User: The target is elongation factor Tu from Oxalobacteraceae: MDLESMHNIVADITFSDDVPEPKVKGVRSGYAPHHKFSEVDWLASGFHEYQDEILHFPGETIEAKIRFVSWEHLRDFVKPGVSFEVRELHRVVGTGLVKEVSG

The starting nanobody, numbered sequentially along its chain: QVQLQESGGGLVQAGGSLRLSCAASGSTSRINFVGWYRQAPGKEREQVAGIFSDGDLDYADSVKGRFTISRDNDTVYLQMNSLKPEDTAVYYCAAIVLVGGRRPLELSYWGQGTQVTVSS

The two are predicted to dock like this:
């Protein structure tokens, strides 16, 4: 099994610096936020893997491979070019743009 | 409706091993995913490993080759080998359930956490 084939999407993630509590501590691979897609009325848990092992901070845009817990129930709404919010529960911390759908 | 109880944390020297356990009770038949997460002081909580209901596994890059997740009935284990000081954190077990038919809702249930401290 190829571990890189276990992700569902590749997305560009931008963490916001103009929200009440920006991710100023930084995030790295293993970050596990919620994702809100506009056509989906529930929050989807997913896991981010970035191309490096360093911390990433508000204002950066970075490519993430994301694997969703409930992909089977999400896949029909997720296509290249779709935008989503990155959230911690209902608190918006960033945005994402789907580049590829792999699984 | 799911309750989780972690155990197995403690103090260990670098290079050592620990085995964490996460016992699930309640309405466990609907659990879609069980994961181990960790949070070190001053850092964001991060996913370490997870196991899907179909048996598929997921590991964070930082632990691949050192940690092994497994499941026996309603208990999920995390075998942690070759521990490093940077593995020091509170480790949490979480279960994710997708409820509802036509309008699904993802629910998360969390354990209380167990401290792992790796000294050099």
């Amino acid at each position: 099994m190829d571990l890189e084939s276990m992700h569902n999407i590749v997305a560009d993630i931008t963490f916001s610096d103009d929200v009440p509590e920006p991710k100023v501590k930084g995030v790295r691979s293993g970050y596990a936020p919620h994702h809100k897609f506009s056509e989906v009325d529930w929050l989807a848990s997913g896991f981010h893997e970035y191309q490096d092992e360093i911390l990433h901070f508000p204002g950066e845009t970075i490519e993430a491979k994301i694997r969703f817990v409930s992909w089977e129930h999400l896949r029909d709404f997720v296509k290249p070019g779709v935008s989503f919010e990155v959230r911690e529960l209902h608190r918006v911390v960033g945005t994402g743009l789907v580049k590829e759908v792999s699984g | 409706q799911v309750q989780l109880q972690e155990s197995g944390g403690g103090l260990v020297q670098a290079g050592g091993s620990l085995r964490l356990s996460c016992a699930a009770s309640g309405s466990t038949s609907r659990i879609n995913f069980v994961g181990w997460y960790r949070q070190a002081p001053g850092k964001e909580r991060e996913q370490v490993a997870g196991i899907f209901s179909d048996g598929d596994l997921d590991y964070a890059d930082s632990v691949k080759g050192r940690f092994t997740i497994s499941r026996d009935n309603d208990t999920v284990y995390l075998q942690m080998n070759s521990l490093k000081p940077e593995d020091t954190a509170v480790y949490y077990c979480a279960a994710i359930v997708l409820v509802g038919g036509r309008r699904p809702l993802e629910l998360s249930y969390w354990g209380q956490g167990t401290q792992v401290t790796v000294s050099s």

All structures and effects on binding here are computer predictions, not measurements.

In the first round, do the substitutions F33M and E106L weaken binding?

Advisor: Yes, they are predicted to. In the parent sequence, F33 in CDR1 rests against target F47 and V69. E106 in CDR3 touches target W42, A44 and S45, and hydrogen-bonds to S70 and to the side chain and backbone of S45. Leucine's side chain cannot make those bonds. The variant docks differently, with M33 on target F57 and L106 on target F57 and E60.

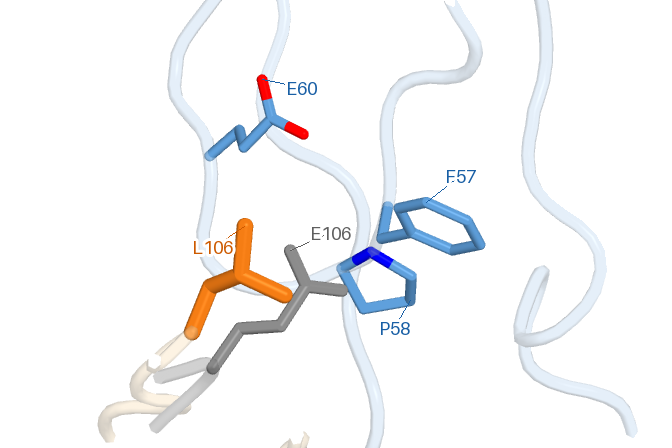
E106L near target F57, P58 and E60, with the old binder laid onto the new pose, the old side chain gray, the new one orange and target residues blue. In every panel, a dashed line is a polar contact in that particular model; the description keeps to bonds found in a majority of the models.

User: Do F33R and D56N help or hurt?

Advisor: They hurt badly in the prediction, leaving no reliable binding position. Arginine brings a charge to the hydrophobic patch of target F47 and V69, while asparagine removes the charge that lets D56 in CDR2 form a salt bridge with target R67. Either could be responsible.

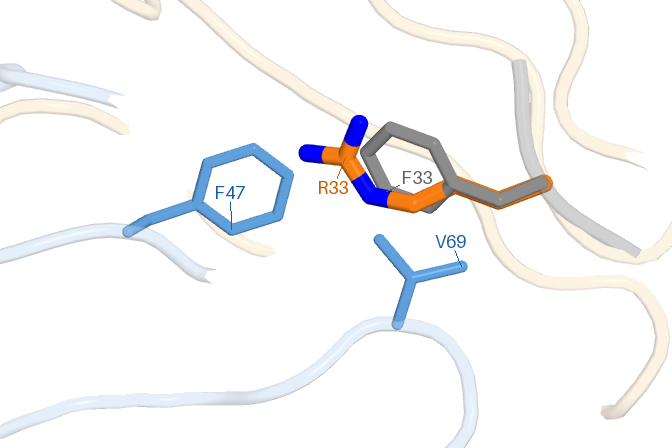
F33R overlaid on the parent's pose, beside target F47 and V69.

User: With P104V and E106D, does the nanobody bind more tightly or more loosely?

Advisor: Much more loosely, the modelling suggests, and its placement is uncertain. P104 in CDR3 lies against target W42, and valine would relax proline's constraint on the loop. Aspartate keeps the charge of E106 but is one carbon shorter, so it may not reach target S45 and S70.

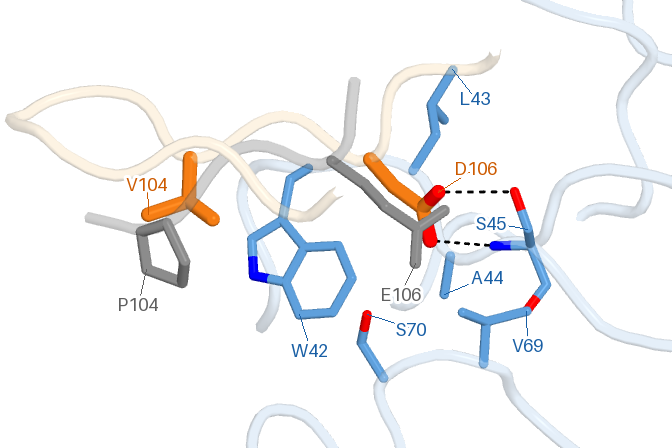
P104V and E106D near target W42, S45 and S70.

User: Is the variant with F52W and P104N better, worse or the same?

Advisor: It is predicted to be far worse, with no convincing complex. F52 in CDR2 fits against target R67 and V69, where tryptophan may be too bulky. Asparagine also offers target W42 a polar group in place of proline's nonpolar ring.

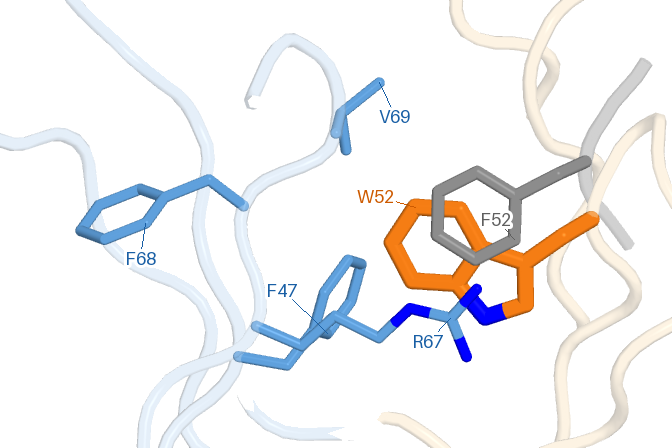
F52W beside target F47, R67, F68 and V69.

User: How do F33A and D56Y alter recognition of the target?

Advisor: Predicted recognition worsens sharply, and no clear docking emerges. Alanine removes the ring that covers target F47 and V69, and tyrosine cannot replace the salt bridge from D56 to target R67.

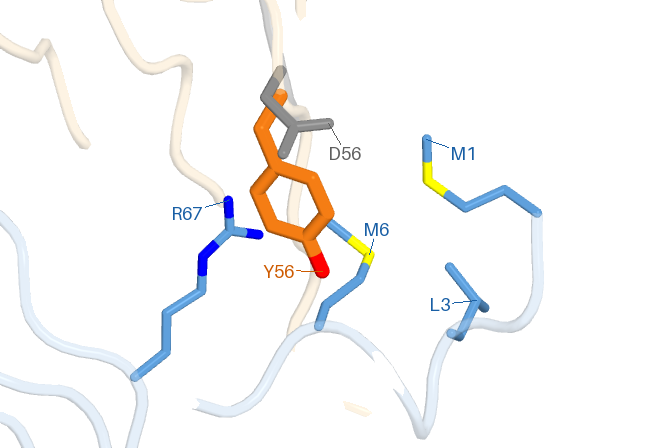
D56Y overlaid on the parent's pose, near target M1, L3, M6 and R67.

User: What do N32W and D58T do to affinity?

Advisor: They lower the computed affinity. N32 in CDR1 hydrogen-bonds to target S70 and the backbone of V69. W32 keeps the backbone bond and leans on target F47, F68 and V69, but loses the bond to S70. In CDR2, D58 pairs with target R67, whereas T58 finds no lasting partner.

The nanobody shifts: its D54 picks up target R67, its D61 touches target E53 and its I96 reaches target F47. However, its F33 leaves target V69, and framework Y37 leaves target A32 and F47. The new contacts apparently do not make up for the losses.

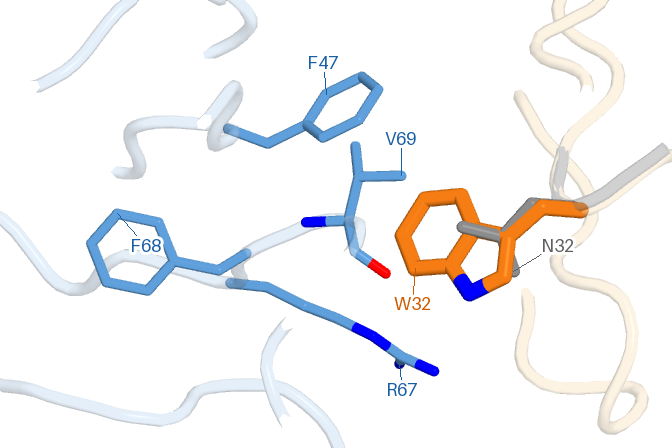
N32W near target F47, F68 and V69, with the old binder laid onto the new pose.

User: Do D58E and E106M weaken binding?

Advisor: Yes, greatly, according to the prediction, which cannot place the binder with confidence. Glutamate keeps the charge facing target R67 but extends it farther. Methionine has roughly the length of E106 without the carboxylate that bonds to target S45 and S70, which makes it a plausible cause.

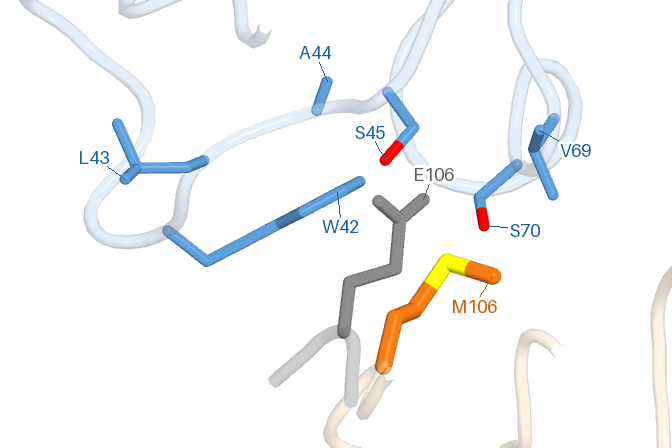
E106M overlaid on the parent's pose, near target W42, S45 and S70.

User: Do I96R and L98P help or hurt?

Advisor: They are expected to hurt severely, and the binding position is unresolved. In CDR3, I96 touches target V69, and L98 touches target S70 and H73. Arginine is long and charged for that nonpolar contact with V69, while proline at 98 shortens the side chain and may bend the loop away.

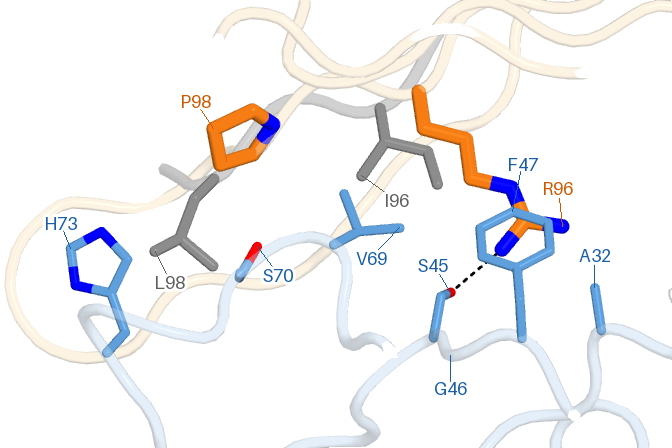
I96R and L98P near target F47, V69, S70 and H73.

User: Do F52D and L57I make binding tighter or looser?

Advisor: Far looser in the model, with no dependable arrangement. Aspartate might attract target R67, but it gives up the ring lying against R67 and V69. The binder's L57 bonds to target R67 through its backbone, which isoleucine retains, so the lost ring seems the likelier cause.

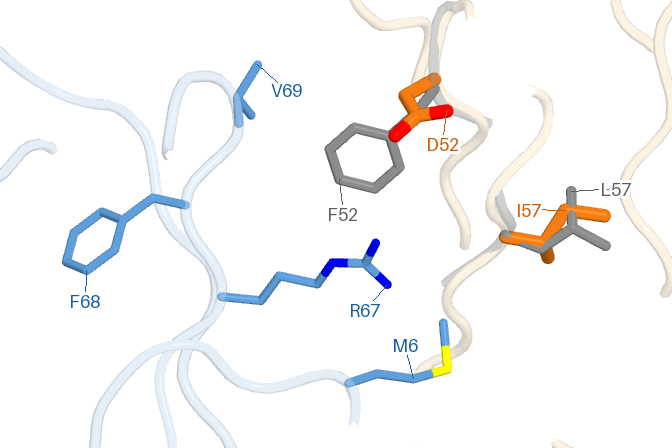
F52D and L57I overlaid on the parent's pose, near target M6, R67 and V69.

User: Is the F52H and P104H variant better, worse or the same?

Advisor: Far worse, by prediction, and it fails to settle on the target. Both positions keep a ring, but histidine is more polar than either original residue. It may be a poor partner for target V69 at position 52 and for target W42 at 104.

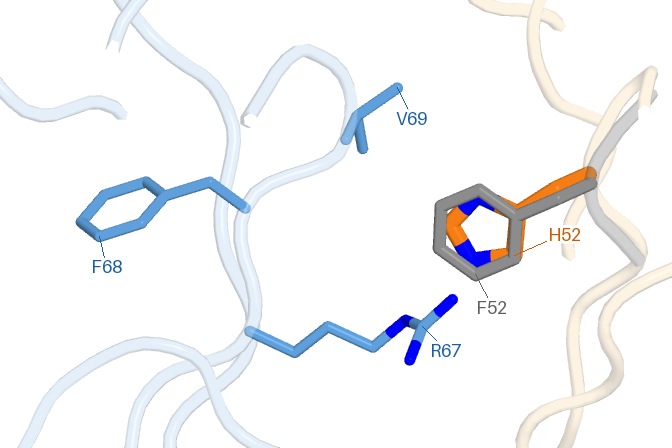
F52H beside target R67, F68 and V69.

User: How do R103Q and E106Y change recognition?

Advisor: Modelled recognition deteriorates greatly, leaving the docking in doubt. R103 in CDR3 only grazes target D41, so glutamine has little direct contact to lose. Tyrosine is probably the larger disruption, putting a bulky ring where E106 bonds to target S45 and S70.

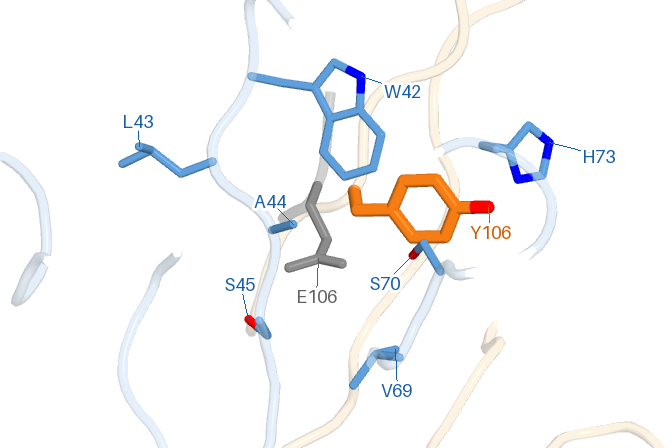
E106Y overlaid on the parent's pose, near target W42, S45, S70 and H73.

User: What happens to affinity with N32Q and D56N?

Advisor: Predicted affinity falls steeply, and no trustworthy complex forms. Both substitutions look mild, but glutamine's extra carbon may misalign the bonds N32 makes to target V69 and S70, and asparagine again removes a salt bridge to target R67.

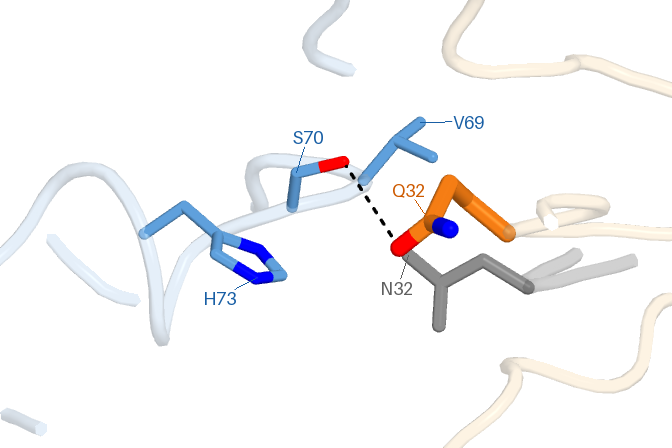
N32Q beside target V69, S70 and H73.

User: Do F52R and R103Y weaken binding?

Advisor: Yes, the predicted loss is large, with no well-defined binding mode. Arginine at 52 replaces the ring against target V69 and brings a positive charge toward target R67. Tyrosine at 103 changes only a marginal contact with target D41. Every replacement of F52 has fared poorly, though always alongside another substitution.

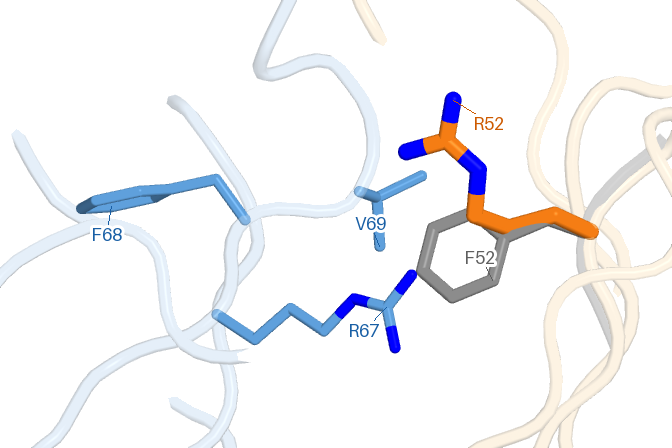
F52R overlaid on the parent's pose, beside target R67, F68 and V69.

User: Do D58R and L98F help or hurt?

Advisor: They help in the prediction, and this variant becomes the parent sequence. R58 gives up the salt bridge to target R67 and lies against that residue despite their like charges, while hydrogen-bonding to the backbone of target M6. Arginine's reach may permit a bond that threonine and glutamate could not offer. F98 keeps leucine's contacts with target S70 and H73 and adds W42, an aromatic partner for its ring.

The binder shifts so that its D54 pairs with target R67 and its F52 reaches target F47. Framework Y37 loses target A32 and F47, and framework E44 no longer rests on target K23. Neither substitution can be credited alone.

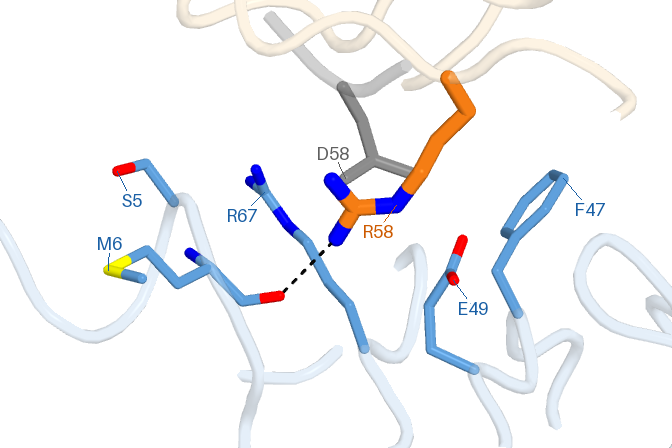
D58R near target S5, M6, F47, E49 and R67.

User: Does adding D54F and I96L give tighter or looser binding than this new parent?

Advisor: Much looser, as computed, with no credible placement. Phenylalanine removes the new salt bridge from D54 to target R67, which may matter more now that position 58 is positive. Leucine keeps position 96 nonpolar but branches differently against target V69.

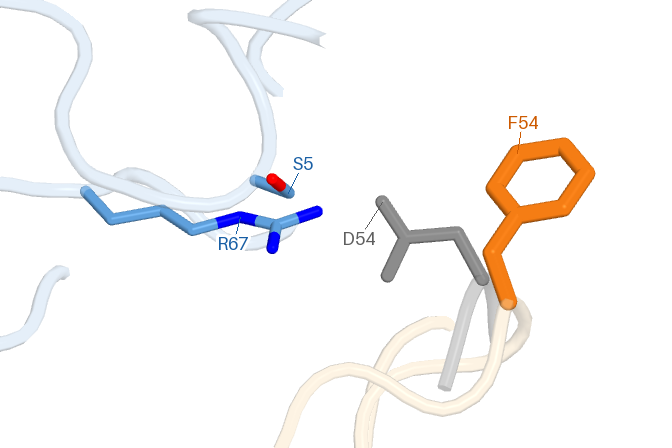
D54F overlaid on the parent's pose, near target S5 and R67.

User: Are I96L and E106Y together better, worse or the same?

Advisor: They are predicted to be far worse, and the binder's position is again unclear. Leucine may alter the fit against target V69, while tyrosine removes the carboxylate serving target S45 and S70. Both have appeared only in unfavorable pairs, so their effects cannot be separated.

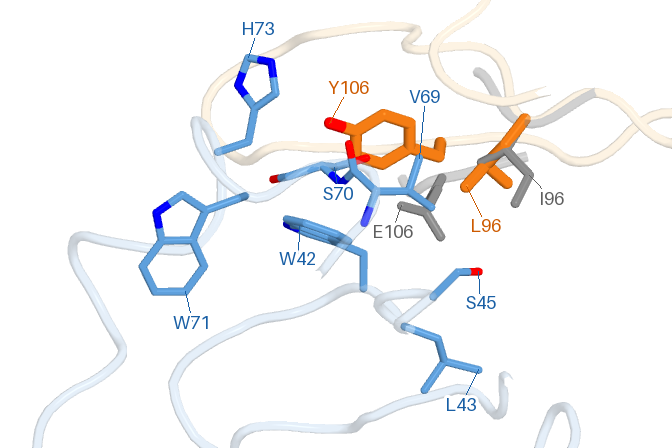
I96L and E106Y overlaid on the parent's pose, near target W42, S45, V69 and S70.

User: How do F98L and P104V affect recognition?

Advisor: Predicted recognition becomes much worse. L98 still touches target S70 and H73 but loses W42. V104 keeps proline's contact with target W42 and adds H73, and the binder's R103 gains a salt bridge to target D41. These contacts hardly explain so large a drop, though losing the ring at 98 or the rigidity at 104 may contribute.

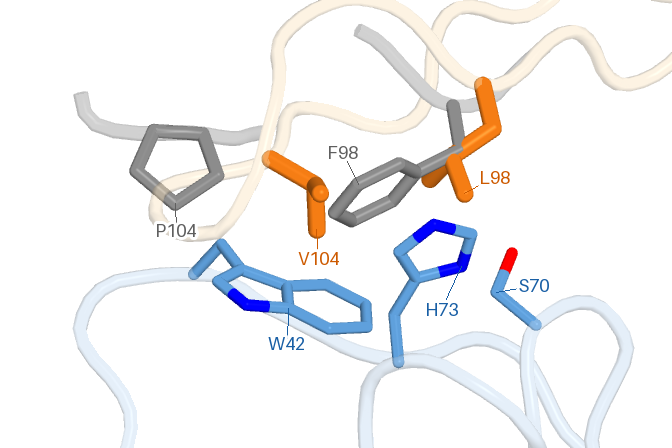
F98L and P104V beside target W42, S70 and H73.

User: What do F33Y and I96P do to affinity?

Advisor: They raise the predicted affinity, and both are carried forward. Y33 retains an aromatic ring against target F47 and V69, unlike methionine, arginine or alanine. P96 touches target V69 as isoleucine does, and may stiffen CDR3 in a useful shape.

Elsewhere, the binder's N32 regains its bond to the backbone of target V69, and framework D61 forms a salt bridge with target R28. F98 loses target S70, and E106 loses target A44. Since the substituted residues keep the same partners, the gain may come from these small rearrangements.

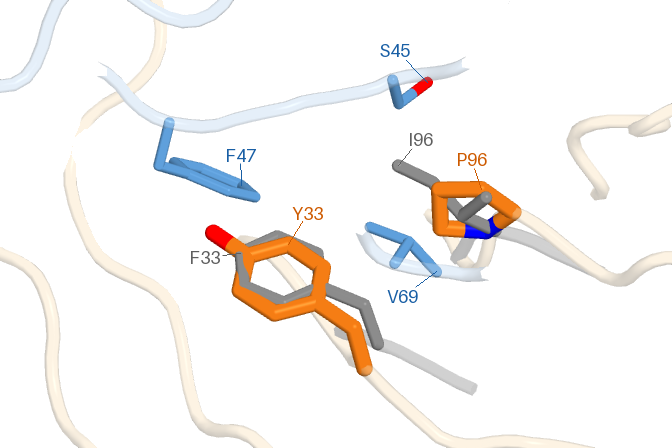
F33Y and I96P near target S45, F47 and V69.

User: Which design is best overall, and what does this target want from a binder?

Advisor: The best carries F33Y, D58R, I96P and L98F. It is predicted to bind far better than the starting nanobody, with a confidently modelled interface: QVQLQESGGGLVQAGGSLRLSCAASGSTSRINYVGWYRQAPGKEREQVAGIFSDGDLRYADSVKGRFTISRDNDTVYLQMNSLKPEDTAVYYCAAPVFVGGRRPLELSYWGQGTQVTVSS

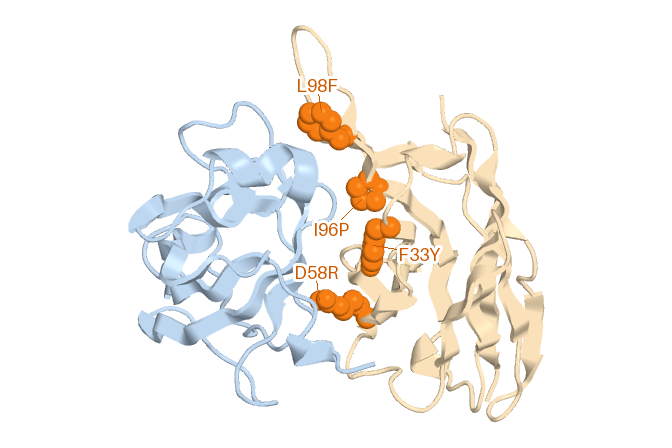
The final complex, with the target pale blue, the binder pale orange and side chains that differ from the start as orange spheres.

The predictions favor aromatic rings at binder positions 33 and 52 over target F47 and V69, with a compact proline at 96 also touching V69. They favor F98 and P104 against target W42, and glutamate at 106 bonding to target S45 and S70. Around target R67 they favor aspartates at 54 and 56, with R58 reaching the backbone of target M6. The binder's N32 and D61 add polar links to target V69 and R28.

They disfavor losing the ring at 33, neutralizing 54 or 56, enlarging N32, and the replacements tried for F52, P104 and E106, even conservative ones. Because every substitution comes in a pair, these preferences for individual positions remain inferences.